A nanobody against a Bacilli eL8/eL30/eS12/Gadd45 domain protein

An arginine stands out on one helix of this site, a turn away from an exposed leucine, with lysines nearby. The target is a ribosomal protein eL8/eL30/eS12/Gadd45 domain-containing protein from Bacilli, and the binder is a 116-residue nanobody.

Target sequence: MNTNKWMSLLGLANRARKITSGEELAVKEIRNGKAKLILLSADASANTAKKVTDKCKSYRVPYKIVENREVLGNAIGKEARVVVAILDDGFAKKLLTLLD

Starting nanobody: EVQLVESGGGQVETGGSLRLSCQASGSSFSGFDMAWFRQRPGKEREFVATILFDGDIETYGSSVKGRFTISRDNAKSTVYLQMNSLKPEDTAVYYCYAFAQLATSWGQGTQVTVSS

The predicted pose of the binder on its target:
């Protein structure tokens, strides 16, 4: 089966306890240097998208936009999620490759 | 549903090598991404390595990177973990893990003991 590889890898990162989700927690992890990659749903509110991307730019954390919050939530076996932070450099590097 | 059976565990001296195997049966193996986790004494289960269904993507935990290699043979429905330069800290029960979207399965685990 050829599903989206990034979704599978993100699900594993969640199983490995290497992610967190939510705007507030993601911003916290950006500030403290633990966030290695941010995934943001394309249907995030303008306010959330601006806040999160501004922090990513300020702290030089890469981010990628994914289709919508249902896709992002389903990748980690959850309902809708707008923001996910990857807290591991290895997973983040591989996810960046898959999302380019 | 996929069923997983690990093998290849055992006792080995520091600096030695072991190769773990995980044989899958039941559902089509080639559609599953595969991973190894381990549980060291007194610790939570932790990620070791993963290989996606087509073999293109491999990722390793920081404590094993450079020493362990994951691989798969879809024709034999088997995933492997080659463990080199073993350390006492690698002593753990090693679990094979299969996942496809939301479908998941764990093996029963195989003990690896690295003596000083």
């Amino acid at each position: 089966m050829n599903t989206n590889k990034w979704m599978s890898l993100l699900g594993l990162a969640n199983r490995a306890r290497k992610i967190t989700s939510g705007e507030e927690l993601a911003v916290k992890e950006i500030r403290n240097g633990k966030a290695k990659l941010i995934l943001l749903s394309a249907d995030a509110s303008a306010n959330t998208a601006k806040k999160v991307t501004d922090k990513c730019k300020s702290y030089r954390v890469p981010y990628k936009i994914v289709e919508n919050r249902e896709v992002l939530g389903n990748a980690i076996g959850k309902e809708a999620r707008v923001v996910v932070a990857i807290l591991d450099d290895g997973f983040a590097k591989k996810l960046l490759t898959l999302l380019d | 549903e996929v069923q997983l059976v690990e093998s290849g565990g055992g006792q080995v001296e520091t600096g030695g090598s072991l190769r773990l195997s995980c044989q899958a049966s039941g559902s089509s193996f080639s559609g599953f991404d595969m991973a190894w986790f381990r549980q060291r004494p007194g610790k939570e289960r932790e990620f070791v390595a993963t290989i996606l269904f087509d073999g293109d993507i491999e990722t390793y935990g920081s404590s094993v990177k450079g020493r362990f290699t994951i691989s798969r043979d879809n024709a034999k429905s088997t995933v492997y973990l080659q463990m080199n330069s073993l350390k006492p800290e690698d002593t753990a029960v090693y679990y094979c893990y299969a996942f496809a979207q939301l479908a998941t399965s764990w093996g029963q685990g195989t003990q690896v003991t690295v003596s000083s």

Nothing here has been assayed: structures and binding effects are all model predictions. Numbering is sequential along each chain and follows no antibody scheme. Each design is made from, and compared with, the best so far, called the template.

Swapped into the starting nanobody, Tyr97 to Val in CDR3 is predicted to impair binding severely. The tyrosine lies against target Leu12 and Arg15 and hydrogen bonds to the arginine. Valine yields no reliable model of the complex, plausibly because it lacks both the reach and the polar tip.

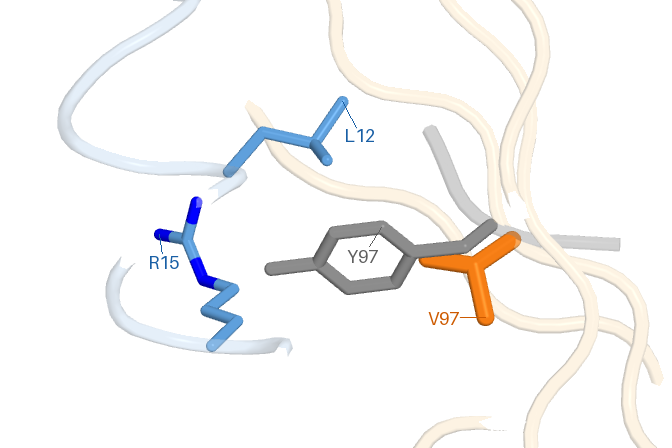
Tyr97 to Val, with the old side chain gray, the new one orange, and target Leu12 and Arg15 blue. In every panel, a dashed line is a polar contact in that particular model; the text goes by what most predictions agree on, which may be fewer bonds.

With Gly31 to Asp in CDR1, plus Phe53 to His and Glu58 to Thr in CDR2, estimated affinity is higher than the template's. Position 31 makes no lasting contact either way. His53 gives up the phenylalanine's packing against target Met1, Asn2 and Lys5, and Thr58 only grazes target Lys94, where Glu58 makes a backbone hydrogen bond. These contacts do not explain the gain. All three mutations carry forward.

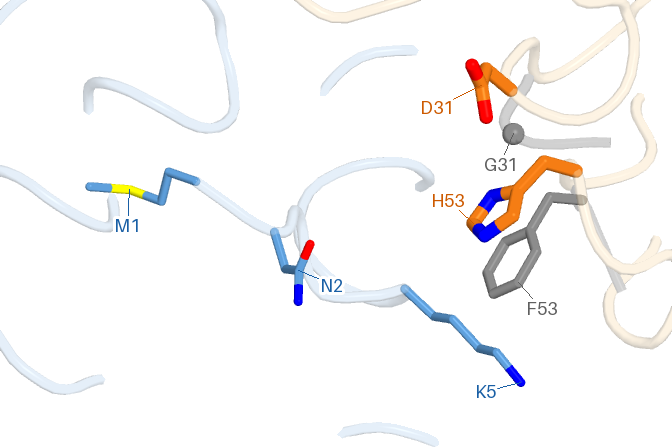
Phe53 to His and Gly31 to Asp, with target Met1, Asn2 and Lys5.

If Thr58 to Ala and, in CDR3, Phe99 to Leu are made, predicted binding is much poorer. In the template, Thr58 brushes target Lys94 and Phe99 rests on target Leu12. The mutant cannot be placed with confidence, and neither mutation can be blamed alone.

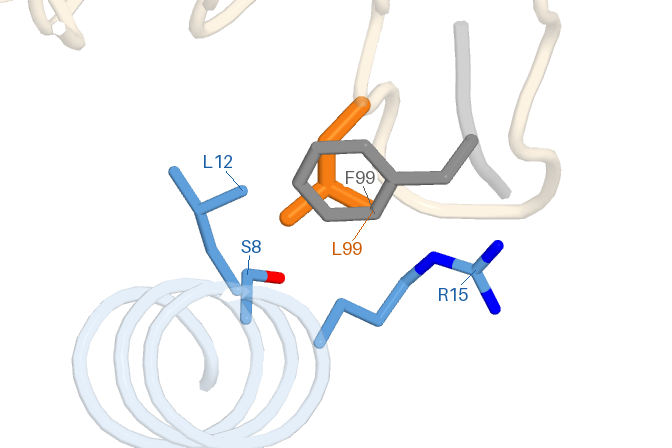
Phe99 to Leu, with target Ser8, Leu12 and Arg15.

Introduced into CDR2, Leu52 to Ile weakens modelled binding. Both isomers lean on target Lys5, but target Leu12 loses contact with binder Ala35, Phe37 and Phe47. Binder Asp33 meets it instead, and binder Phe99 reaches target Gly11. Branching nearer the backbone may disturb the hydrophobic fit around that leucine.

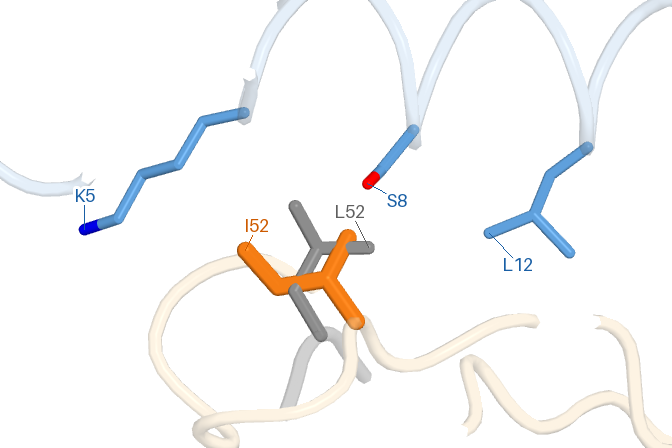
Leu52 to Ile, with target Lys5, Ser8 and Leu12.

For Thr59 to Val in CDR2, the computed verdict is strongly beneficial. Threonine touches target Gly90 and Phe91. Valine keeps these and adds target Leu9 and Lys94, although binder Phe47 slips off target Leu12. Replacing a hydroxyl with a methyl preserves the shape and probably suits this largely nonpolar patch, to which even lysine offers a hydrocarbon stem. This becomes the template.

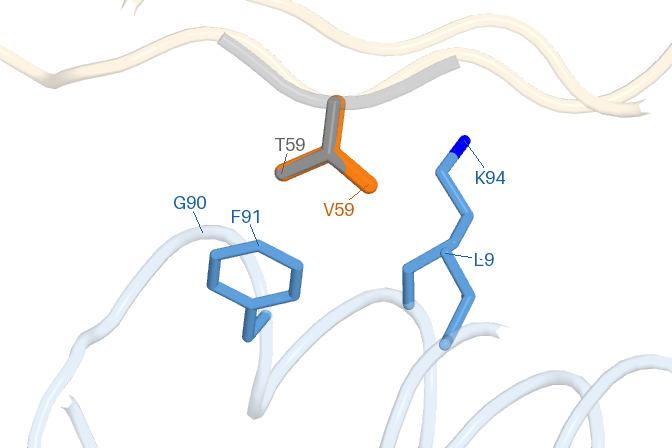
Thr59 to Val, with target Leu9, Gly90, Phe91 and Lys94.

For Val59 to Glu with Phe99 to Ile, the result is a large loss in predicted binding. Glu59 retains only Lys94 of the valine's target partners, while Ile99 settles against target Ser8 and Leu12, which Phe99 merely skims in this template. A charge in the nonpolar patch is a plausible cause, though it is not tested alone.

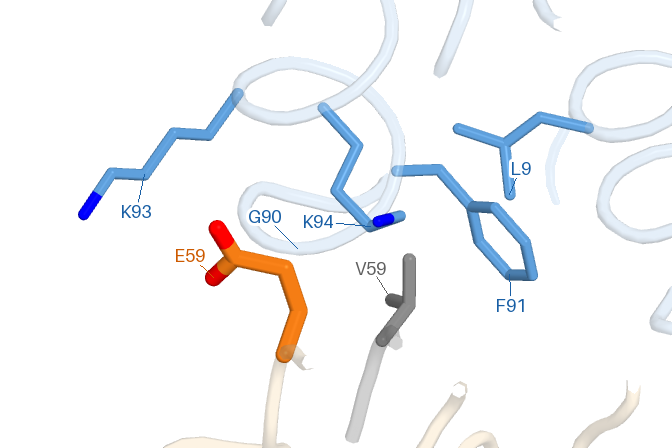
Val59 to Glu, with target Leu9, Gly90, Phe91 and Lys94.

Swapped into the template, Tyr97 to Glu is expected to impair binding. Glutamate forms a salt bridge with target Arg15 but loses the ring's packing there and on Leu12. Binder Asp33 also loses its hydrogen bond to target Ser8, while binder Thr50 and Phe99 gain contacts. Pairing charges apparently replaces only part of what tyrosine provides.

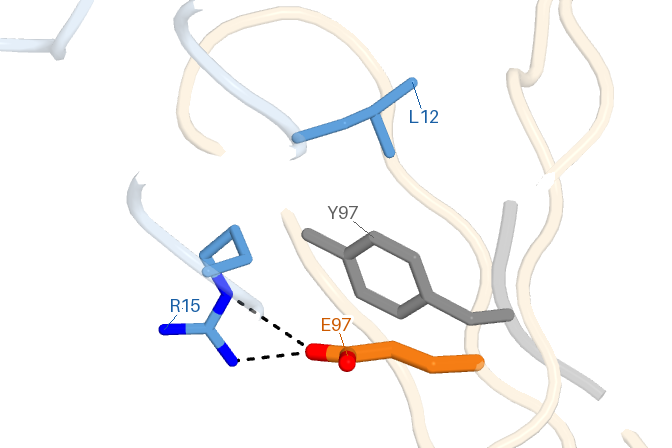
Tyr97 to Glu, with target Leu12 and Arg15.

The design combining Asp54 to Glu in CDR2, Val59 to Pro and Phe99 to Ala has an estimated affinity far below the template's. The nanobody shifts, and position 54 moves its salt bridge from target Lys5 to Lys94. Pro59 holds only target Phe91, and Ala99 scarcely reaches target Ser8. Binder Leu52 and Asp56 also leave Lys5, and binder Asp33 loses its bond to Ser8, so the disruption is widespread.

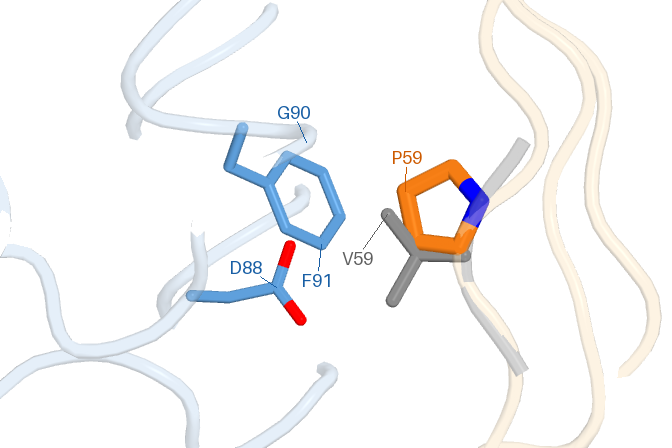
Val59 to Pro, with the old binder laid onto the new pose beside target Asp88, Gly90 and Phe91.

If Asp56 to Gln is made in CDR2, predicted binding is comparable. The aspartate's salt bridge to target Lys5 disappears, and glutamine finds no stable partner. That bridge seems dispensable, perhaps because binder Asp54 pairs with the same lysine. The template keeps Asp56.

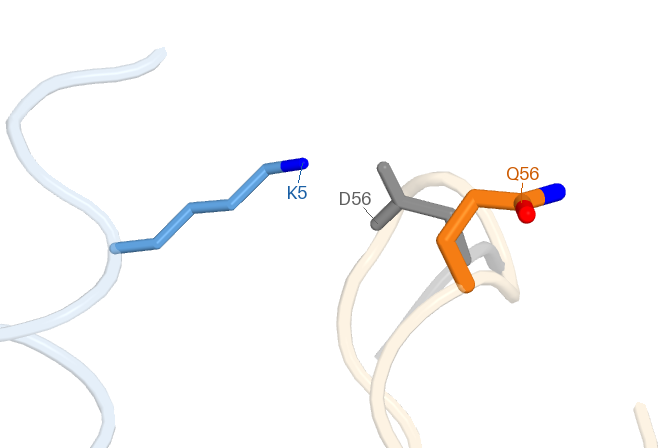
Asp56 to Gln, with target Lys5.

Introduced together, His53 to Ser and Thr58 to Asn reduce modelled binding. In this template His53 hydrogen bonds to target Asn2, whereas serine bonds to target Lys5. Position 58 remains at the edge of target Lys94. Binder Leu52 and Asp56 both let go of Lys5, which may cost more than the new bond returns.

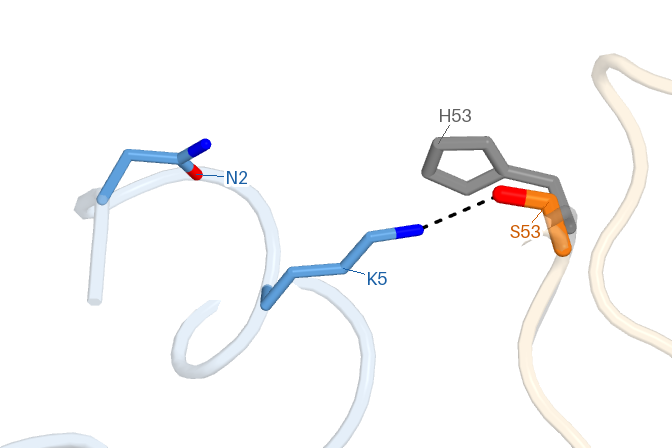
His53 to Ser, with target Asn2 and Lys5.

For Ala35 to Tyr in CDR1 with Tyr97 to His, the computed verdict is strongly detrimental. Ala35 has no persistent contact here, while Tyr35 presses on target Leu12 and Arg15. His97 keeps its hold on Arg15 but not Leu12. The binder moves, and its Asp33, Phe37 and Glu44 lose their respective interactions with target Ser8, Arg15 and Arg17. Crowding at position 35 may contribute.

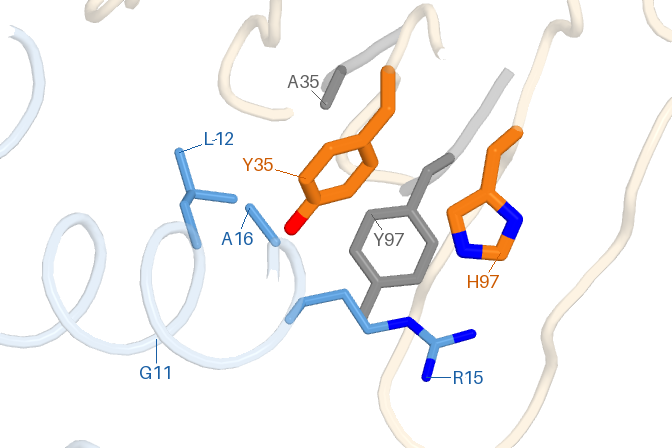
Ala35 to Tyr and Tyr97 to His, with target Gly11, Leu12, Arg15 and Ala16.

For Ile57 to Ser in CDR2 with Gln101 to Ile in CDR3, the result is a gain in predicted binding. Serine only brushes target Lys94 and Leu98, where isoleucine packs, and Ile101 just reaches target Asn4, where glutamine has no regular contact. Elsewhere, binder Phe47 regains target Leu12 and binder Glu44 packs against target Arg17, while binder Asp56 loses its salt bridge. Better seating of the framework may explain the gain. Both mutations enter the template.

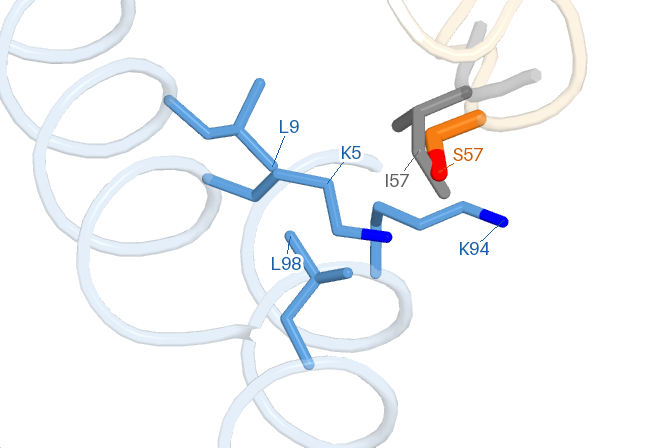
Ile57 to Ser, with target Lys5, Leu9, Lys94 and Leu98.

Swapped into this template, Asp33 to Trp in CDR1 and Ile101 to Trp sharply impair predicted binding. Asp33 hydrogen bonds to target Ser8, and Ile101 lightly touches target Asn4. With both tryptophans, no dependable complex emerges, possibly through added bulk, the lost bond or both.

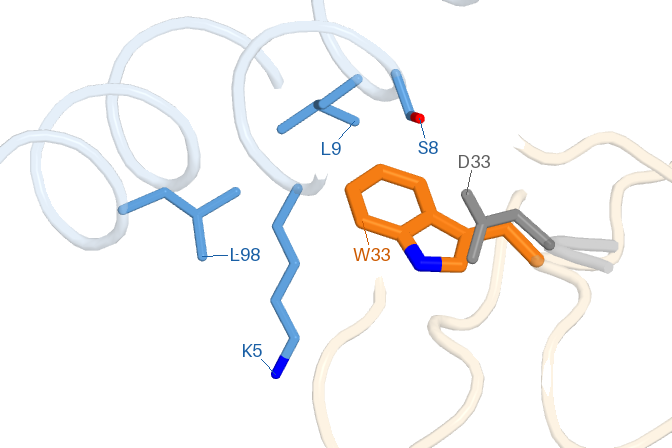
Asp33 to Trp, with target Lys5, Ser8, Leu9 and Leu98.

The Val59 to Thr design has a much lower estimated affinity than the template. Threonine keeps target Phe91 but loses Leu9, Gly90 and Lys94. This reversal isolates the position again and supports a preference for a nonpolar side chain.

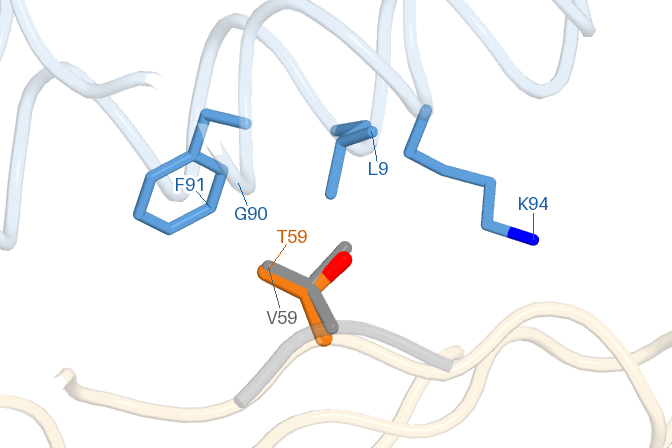
Val59 to Thr, with target Leu9, Gly90, Phe91 and Lys94.

If Thr50 to Leu in CDR2, His53 to Trp and Ile101 to Gln are made, binding is expected to be far poorer. In the template, Thr50 sits against target Leu12, His53 against target Lys5, and Ile101 near target Asn4. The mutant has no convincing placement, so overpacking by the larger CDR2 residues is only a guess.

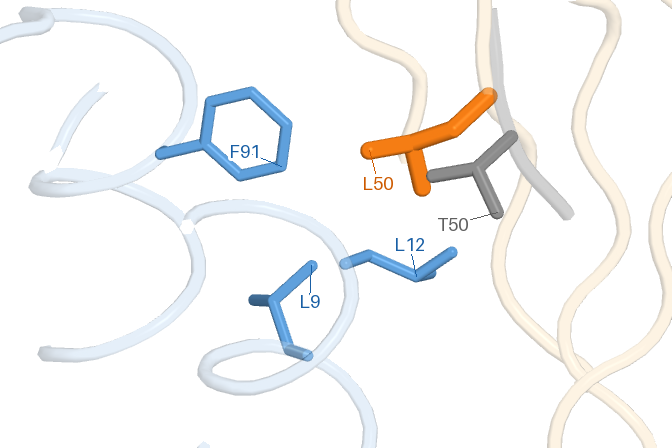
Thr50 to Leu, with target Leu9, Leu12 and Phe91.

Introduced together, Asp54 to Tyr, Val59 to Gln and Tyr97 to Trp greatly weaken modelled binding. They replace the acid paired with target Lys5, the valine beside target Phe91 and the tyrosine bonded to target Arg15. No trustworthy structure results, and their effects cannot be separated.

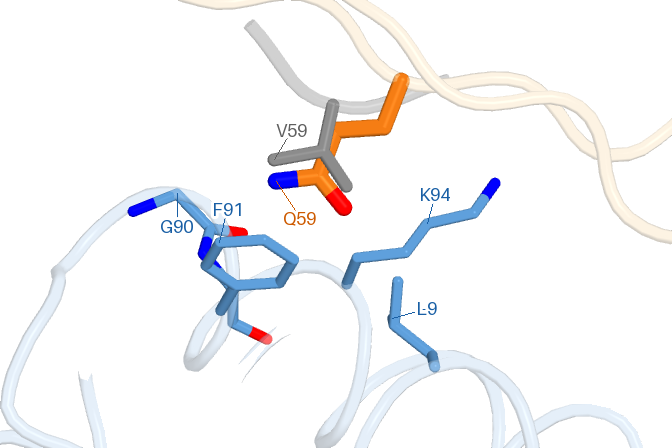
Val59 to Gln, with target Leu9, Gly90, Phe91 and Lys94.

The best design carries Gly31 to Asp, Phe53 to His, Ile57 to Ser, Glu58 to Thr, Thr59 to Val and Gln101 to Ile. It is predicted to bind far better than the start, and its interface is modelled with confidence.

Final nanobody: EVQLVESGGGQVETGGSLRLSCQASGSSFSDFDMAWFRQRPGKEREFVATILHDGDSTVYGSSVKGRFTISRDNAKSTVYLQMNSLKPEDTAVYYCYAFAILATSWGQGTQVTVSS

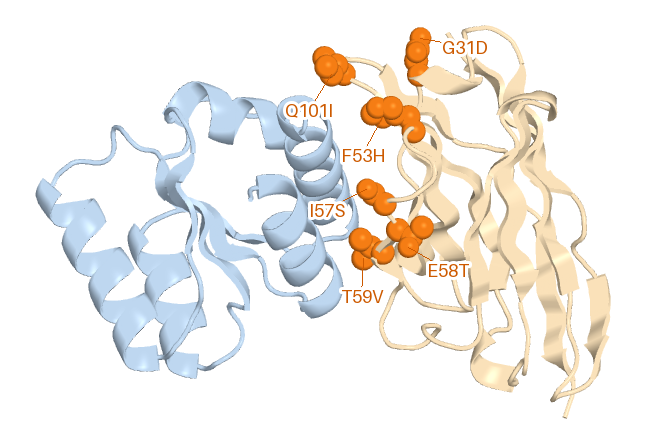
The whole final complex, with the target pale blue, the binder pale orange and side chains that differ from the start as orange spheres.

The predictions favor a compact nonpolar side chain, valine, at binder position 59, against target Leu9, Gly90, Phe91 and Lys94. At binder position 97 they favor tyrosine, which combines packing on target Leu12 and Arg15 with a hydrogen bond to the arginine. Binder Ala35, Phe37, Phe47, Thr50 and Phe99 complete the cover over Leu12. Around this core, the acidic binder residues Asp33, Glu44 and Asp54 meet target Ser8, Arg17 and Lys5 respectively, although none is tested alone.

The predictions disfavor polar residues at binder position 59, valine or glutamate at 97, and isoleucine at 52. Designs that enlarge positions 33, 35 or 50, or remove the ring at 99, also fare badly, but always alongside other mutations, so those cautions are less certain.